# Nanobody variants against an MpsC domain-containing protein from Orenia

The target was the Na+-translocating membrane potential-generating system MpsC domain-containing protein from Orenia, possibly a single domain of it.

Target sequence: MKHEKMKIIKILDEILSLSFNNKADEIDIKIKVNQEQTIIKFKDNSLNLNKDRVEEIEEMLNIEKQPEVEEYYWELIGQNDYCDELSVVGLMIDKAIITYNPQEGLEVTLYRNNQE

Starting nanobody, numbered sequentially along the chain: QVQLVESGGSLVQPGGSLRLSCAASGRTFSVQNMGWFRQAPGKEREFVAAIRLSSGSTNYADSAKGRFTLSRDNTKNTVYLQMNSLKPDDTAVYYCAASLWKRIRSSEDKYEYWGQGTQVTVSS

Predicted structure:
Amino acid sequence: MKHEKMKIIKILDEILSLSFNNKADEIDIKIKVNQEQTIIKFKDNSLNLNKDRVEEIEEMLNIEKQPEVEEYYWELIGQNDYCDELSVVGLMIDKAIITYNPQEGLEVTLYRNNQE
Amino acid sequence: QVQLVESGGSLVQPGGSLRLSCAASGRTFSVQNMGWFRQAPGKEREFVAAIRLSSGSTNYADSAKGRFTLSRDNTKNTVYLQMNSLKPDDTAVYYCAASLWKRIRSSEDKYEYWGQGTQVTVSS
């Protein structure tokens, strides 16, 4: 509930930054919100990722979710010491599915369960 | 893709012990939890236990608490279910399951990958 809109915006910000850094020029984002969760489906045409980079993305998105750290982060929002890091997204999501096809690009599906 | 292979199912007498193993292979980086479900004849498949691979934290169904111990060996991508004090009610096909969700859940729809199952029979 608290800061939920801003958390979703931060997730989108980090994922878009990933696409821009990978020189993608087509990006599709679909956000579904239901009673239990928010699902963000992200697809871009990043064709220059190697296998090591895709694994690194997957690892950062799959770090432990830590709601206590997540809330502490929002006390620090606006400080330059907290730069663009995909691991910040990992702290906020409950499930991530990452698929990369060198012919089609990167697909990321993120699940964030509703907080009370 | 993740493949799960169970082993260790057998016939044992009441009060006996049995150890089940489940080895994961494939894209195991994404797997967050592994665990066990079981299905007795004529019943719905039910949660037994699961372990968080990153921390080793475990959840047990009430029927398993105190009798079953779930452990992991991350170097082999394998989990083990040690079952002690077995009862006839423990007779079931035991399924290994793996989840991409960052929290252990007991609902089977939260598990994306499943093994073929191993039969455990407890009878005199």

Nothing here was measured: every structure was modelled, and every effect on binding was inferred from how the predicted interface scored.

## p.Phe29Leu

The CDR1 mutation p.Phe29Leu gave a predicted gain. Phe29 had only grazed target Glu59, whereas Leu29 packed against the helical target residues Glu55 and Glu58, and binder Ser30 gained a hydrogen bond to Glu58. The smaller side chain may have let the loop settle against the helix. This variant became the parent sequence.

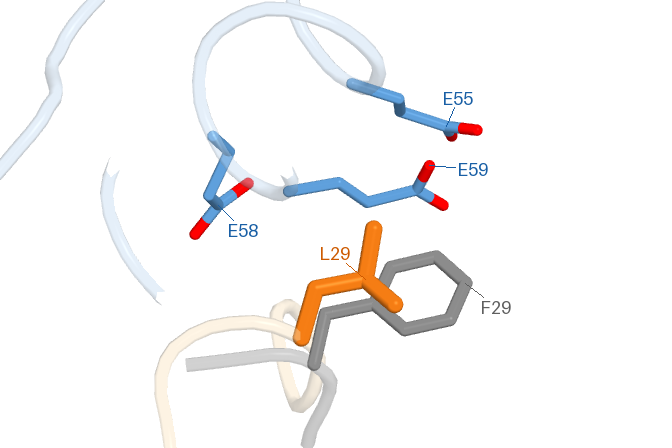
p.Phe29Leu beside target Glu55, Glu58 and Glu59, with the old side chain gray, the new one orange and target residues blue. Here and below, any dashes link polar atoms that lie close in one sampled model; the text counts only contacts that most of the models share.

## p.Ser30Thr

With p.Ser30Thr in CDR1, the variant scored below the parent sequence and was dropped. Ser30 had hydrogen bonded to target Glu58 through both side chain and backbone, but Thr30 hardly reached it. Binder Leu29 also lost its packing on Glu58, while binder Gln32 gained packing on target Asn62. Threonine retains a hydroxyl, so its extra methyl group may have been difficult to accommodate.

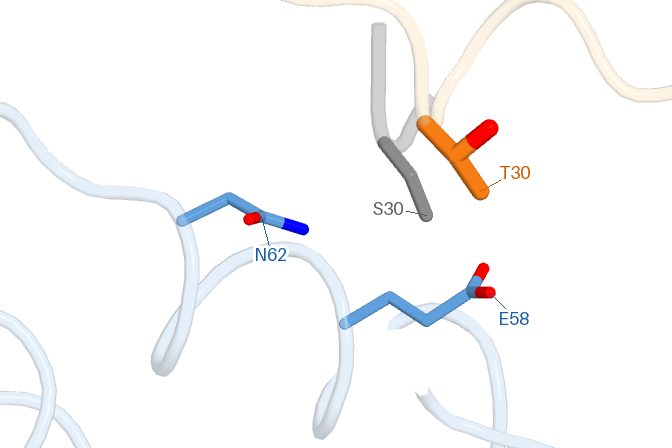
p.Ser30Thr with target Glu58 and Asn62.

## p.Ser54Ile + p.Lys102Arg

Combining p.Ser54Ile in CDR2 with p.Lys102Arg in CDR3 produced a large predicted loss. Ser54 had hydrogen bonded to target Glu64. Lys102 had hydrogen bonded to the backbone of target Leu61, Ile63, Gly90 and Ile93, packed on Asn62, Ile93 and Asp94, and formed a backbone-to-backbone hydrogen bond with Asp94. The variant could not be placed reliably on the target, and the two mutations' effects could not be separated.

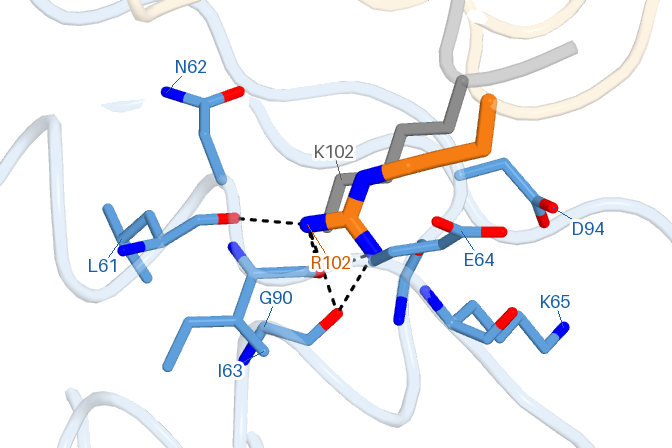
p.Lys102Arg among target residues including Leu61, Ile63, Gly90, Ile93 and Asp94.

## p.Ser30Asn + p.Leu100Ile

The pair p.Ser30Asn + p.Leu100Ile scored far below the parent sequence. There, Ser30 had bonded to target Glu58, and CDR3 residue Leu100 had packed on Lys95 in a target strand. No dependable binding mode emerged for the variant, so the damage could not be traced to either position.

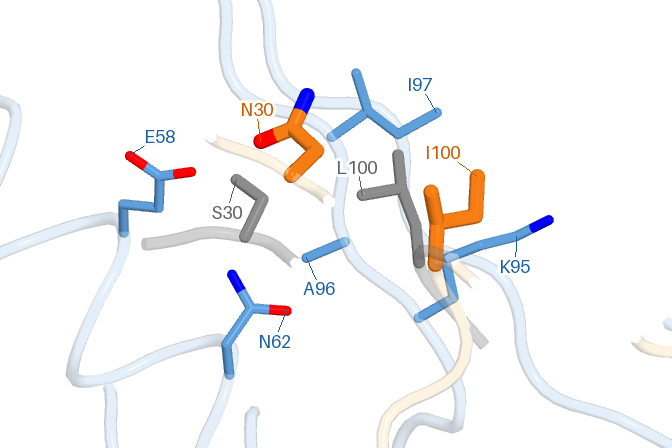
p.Ser30Asn + p.Leu100Ile near target Glu58, Asn62, Lys95 and Ile97.

## p.Arg52Val + p.Lys102Tyr

Together, p.Arg52Val and p.Lys102Tyr were predicted to be strongly deleterious. Valine cannot make the salt bridge that CDR2 residue Arg52 had formed with target Glu64, and tyrosine lacks the ammonium group that suited Lys102 to the target's backbone carbonyls. Either could have mattered, and the modelled complex was too uncertain to interpret.

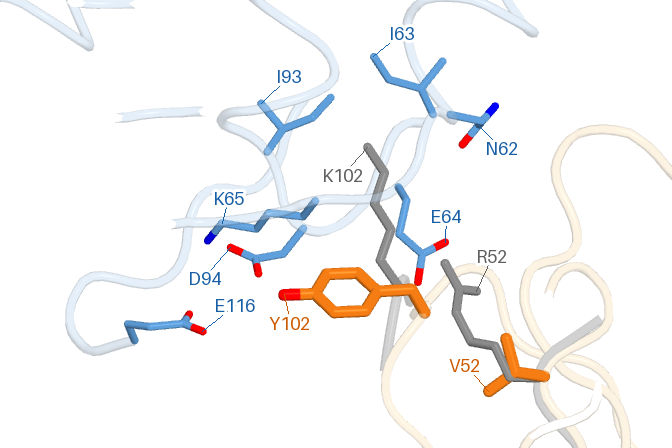
p.Arg52Val + p.Lys102Tyr laid onto the earlier design's pose, with target residues including Asn62, Glu64, Ile93 and Asp94.

## p.Trp101Gln

The CDR3 variant p.Trp101Gln underperformed in silico by a wide margin. Trp101 had rested on target Asp94, Lys95 and Tyr111, and with glutamine the nanobody had no well-defined position on the target. The broad indole ring probably supplied packing that a smaller polar side chain could not replace.

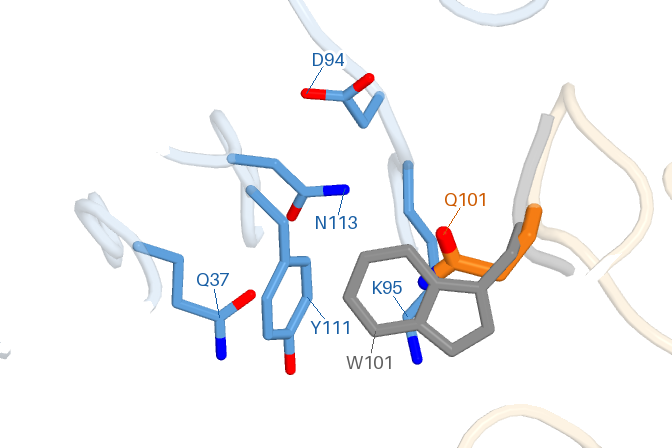
p.Trp101Gln with target Asp94, Lys95 and Tyr111 and the nearby Gln37 and Asn113.

## p.Arg103Trp

A predicted loss followed p.Arg103Trp in CDR3, and the parent sequence was kept. Arg103 had formed a salt bridge with the target's C-terminal Glu116. Trp103 instead hydrogen bonded to target Asp94, and binder Gln32 lost its hydrogen bond to target Asn62. The new bond apparently did not make up for those losses.

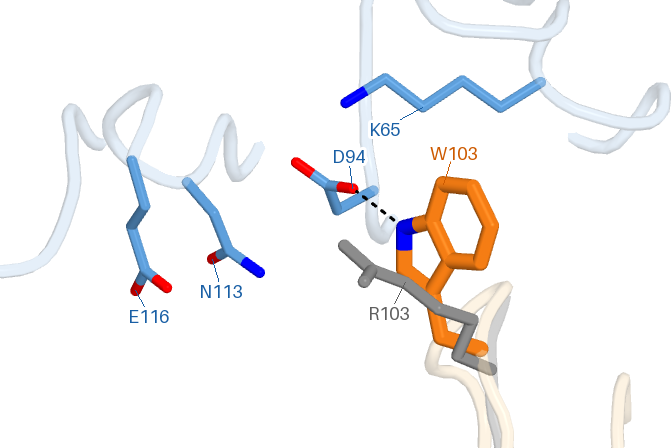
p.Arg103Trp with target Lys65, Asp94, Asn113 and Glu116.

## p.Gln32His + p.Ser54Arg

The variant p.Gln32His + p.Ser54Arg outperformed the parent sequence in silico and replaced it. In CDR1, His32 kept the hydrogen bond that Gln32 had made to target Asn62 and added packing against it, as a flat polar ring can. In CDR2, Arg54 gave up serine's hydrogen bond to target Glu64 and only brushed Asn62 and Glu64. Closer engagement of Asn62 was a plausible cause, but neither mutation was tested alone.

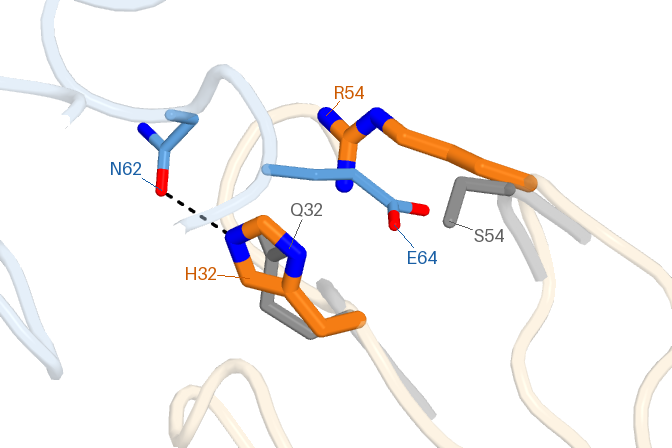
p.Gln32His + p.Ser54Arg beside target Asn62 and Glu64.

## p.Arg52Asn

In CDR2, p.Arg52Asn was predicted to be beneficial and was carried forward. Arg52 had formed a salt bridge with Glu64 in a target loop, whereas Asn52 made no lasting contact with the target. The contacts did not explain the gain, but this salt bridge was evidently dispensable in the model.

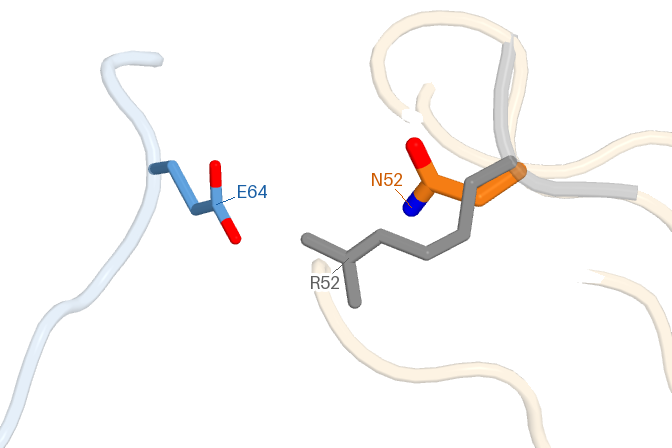
p.Arg52Asn and target Glu64.

## p.Ser30Tyr

Introducing p.Ser30Tyr caused a large predicted loss. In the current parent sequence, Ser30 hydrogen bonded to both target Glu58 and Asn62. Tyr30 bonded only to Glu58, although it packed on both, and binder Leu29 lost its packing on target Glu55. The bulky ring may have displaced CDR1 along the helix.

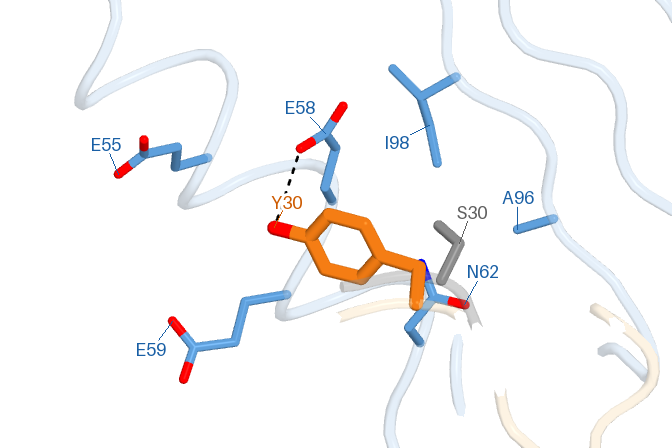
p.Ser30Tyr with target residues including Glu55, Glu58 and Asn62.

## p.Leu29Ile + p.Ser30Arg

The CDR1 pair p.Leu29Ile + p.Ser30Arg fell far below the parent sequence in silico. Ile29 packed on target Glu58 and Glu59, where Leu29 had used Glu55 and Glu58. Arg30 traded serine's hydrogen bonds for packing and a salt bridge with Glu58, plus a bond to the backbone of target Ile98. Binder Arg54 lost its packing on target Asn62. Complementary charge did not rescue what looked like a shifted loop, though neither mutation could be blamed alone.

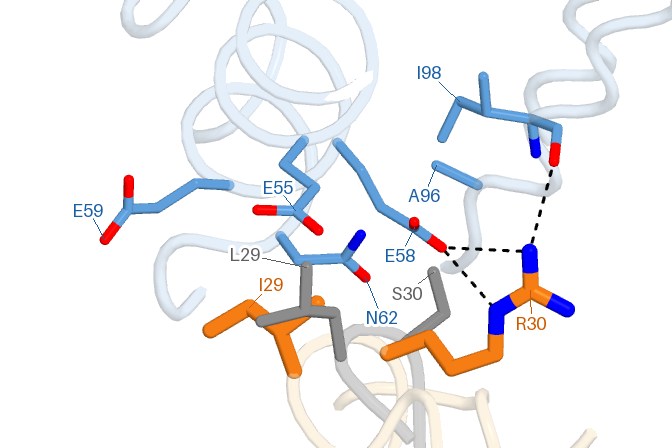
p.Leu29Ile + p.Ser30Arg with target residues including Glu55, Glu58, Glu59 and Ile98.

## p.Ser30Thr in the updated parent sequence

On this background, p.Ser30Thr was again predicted to be deleterious. Thr30 packed on target Glu58 and Asn62 but made neither of serine's hydrogen bonds to them. As before, the branched side chain seemed unable to position its hydroxyl as well.

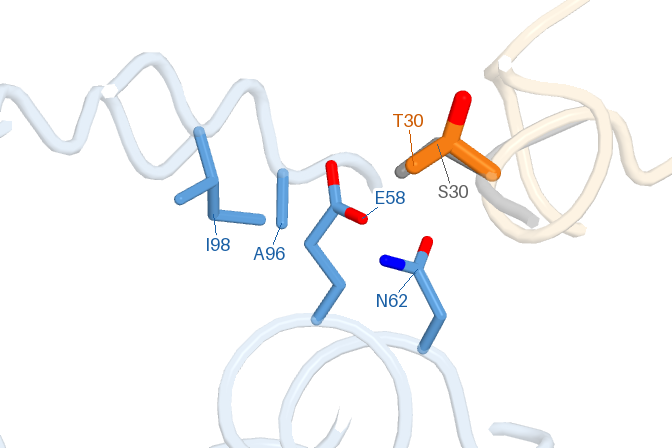
p.Ser30Thr with target Glu58, Asn62, Ala96 and Ile98.

## p.Arg54Val

The CDR2 variant p.Arg54Val scored below the parent sequence. By this stage, Arg54 packed on target Asn62 and hydrogen bonded to its backbone, whereas Val54 merely skimmed target Glu64. A short nonpolar side chain probably lacked both the reach and the hydrogen bond donor for this site.

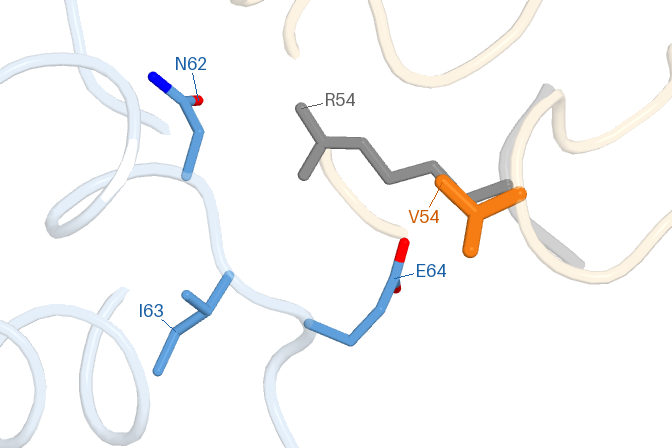
p.Arg54Val near target Asn62, Ile63 and Glu64.

## p.Ser30Asn + p.Leu100Ile in the updated parent sequence

Repeating p.Ser30Asn + p.Leu100Ile gave another large predicted loss. This time the contacts could be read: Asn30 lost serine's hydrogen bonds and lay only loosely against target Glu58, Asn62 and Ala96. Ile100 kept leucine's packing on target Lys95 and added Ile97. The extra packing apparently did not offset the weaker CDR1 contacts.

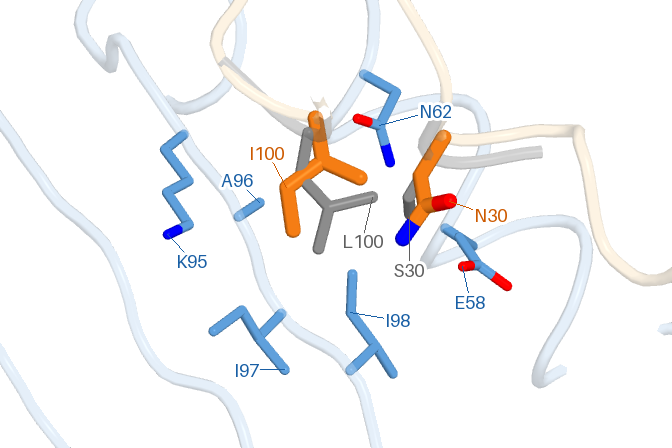
p.Ser30Asn + p.Leu100Ile with target residues including Glu58, Asn62, Lys95 and Ile97.

## p.Lys102Arg

On its own, p.Lys102Arg was predicted to be strongly deleterious. Arg102 reproduced lysine's contacts, including the bonds to the backbone of target Leu61, Ile63, Gly90 and Ile93, so the contacts did not account for the result. One possibility is that these carbonyls suit a compact ammonium group better than a wide, flat guanidinium. This mutation could also have sufficed for the earlier predicted loss alongside p.Ser54Ile.

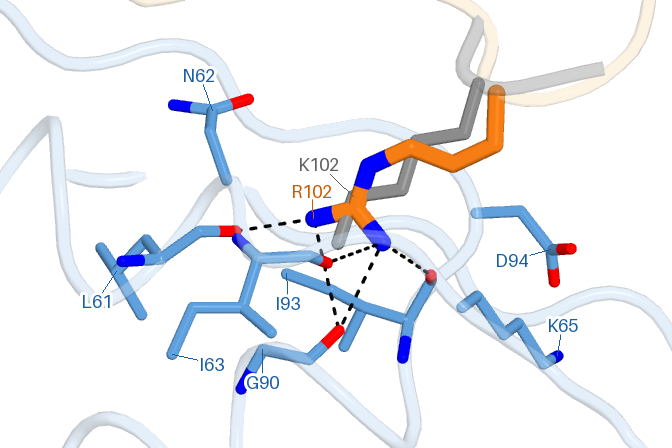
p.Lys102Arg with target residues including Leu61, Ile63, Gly90 and Ile93.

## p.Arg105Gln + p.Glu112Asp

The CDR3 pair p.Arg105Gln + p.Glu112Asp yielded a predicted gain and became the parent sequence. Arg105 had made only marginal contact with target Asn113, and Gln105 had no persistent partner on the target. Asp112 preserved the salt bridge to target Lys95 with a shorter side chain, while binder Arg54 lost its packing on target Asn62. These contacts offered no clear explanation, and neither mutation was isolated.

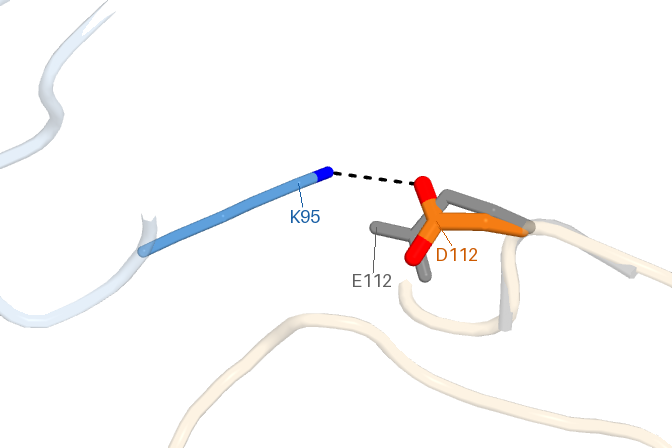
p.Glu112Asp and target Lys95.

## p.Ser30Tyr + p.Leu100Lys

With p.Ser30Tyr + p.Leu100Lys, the nanobody underperformed severely in silico. Tyr30 kept a hydrogen bond to target Glu58, lost the one to Asn62, and spread over those residues, Ala96, Ile97 and Ile98, bonding to the Ile98 backbone. Lys100 packed on target Lys95, as leucine had, and on Ile97.

Elsewhere, binder Leu29 left target Glu55, and binder Lys102 lost its bond to the target Ile93 backbone while gaining packing on Ile63 and Lys65. Binder Arg103 came close to the like-charged Lys65. The added contacts thus seemed to come with a distorted interface. Since p.Ser30Tyr alone had already caused a large predicted loss, the contribution of Lys100 remained unknown.

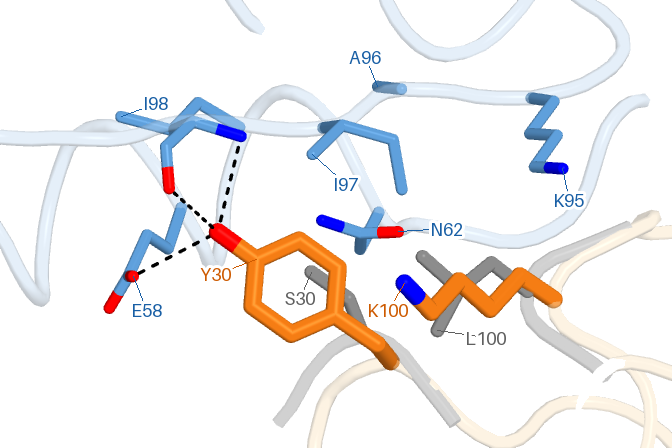
p.Ser30Tyr + p.Leu100Lys with target residues including Glu58, Asn62, Lys95, Ile97 and Ile98.

## p.Ser30Asn

Alone, p.Ser30Asn scored below the parent sequence and was not retained. Asn30 kept hydrogen bonds to target Glu58 and Asn62 and added packing on Asn62, so missing contacts were not the explanation. Every replacement tried here was larger than serine, suggesting a tight fit. The predicted loss was smaller than in combination with p.Leu100Ile, hinting that isoleucine carried its own cost, although the parent sequences differed.

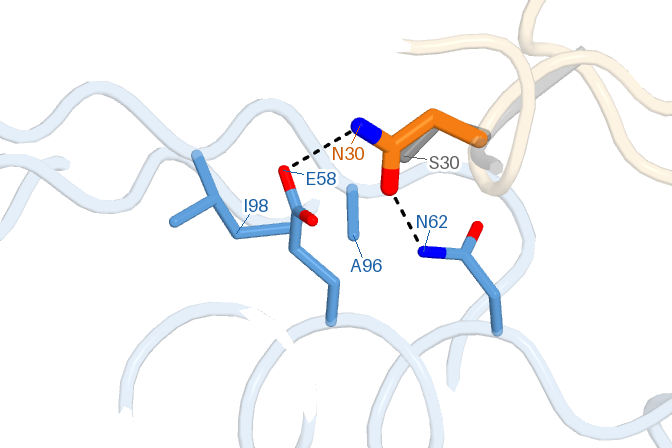
p.Ser30Asn with target Glu58, Asn62, Ala96 and Ile98.

## The resulting design

The best design carried p.Phe29Leu + p.Gln32His + p.Arg52Asn + p.Ser54Arg + p.Arg105Gln + p.Glu112Asp. It scored far above the starting nanobody and had a confidently predicted interface.

Final sequence: QVQLVESGGSLVQPGGSLRLSCAASGRTLSVHNMGWFRQAPGKEREFVAAINLRSGSTNYADSAKGRFTLSRDNTKNTVYLQMNSLKPDDTAVYYCAASLWKRIQSSEDKYDYWGQGTQVTVSS

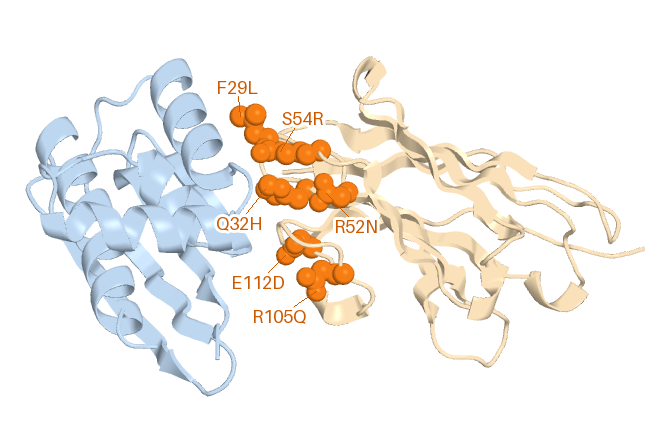
The whole final complex, with the target pale blue, the binder pale orange and side chains that differ from the start as orange spheres.

## What the predictions favor against this target

In CDR3, the predictions favored lysine at binder position 102, bonded to the backbone of target Leu61, Ile63, Gly90 and Ile93, and the large aromatic Trp101 over target Asp94, Lys95 and Tyr111. Target Lys95 was met by packing from binder Leu100 and a salt bridge from an acidic residue at 112.

Along the target helix, they favored leucine at binder position 29 against Glu55 and Glu58, and a small serine at 30 bonded to Glu58 and Asn62. The best design also engaged Asn62 through binder His32 and the long hydrogen bond donor Arg54, while binder Arg27 bonded to the target Ile98 backbone. A salt bridge from position 52 to target Glu64 was unnecessary.

The predictions argued against anything larger than serine at binder position 30, glutamine at 101, even the conservative arginine at 102, tryptophan at 103 and valine at 54. Replacements of Leu100 scored poorly too, but were only tested alongside mutations of Ser30. Additional contacts were no guarantee of a predicted gain, particularly when they displaced existing hydrogen bonds.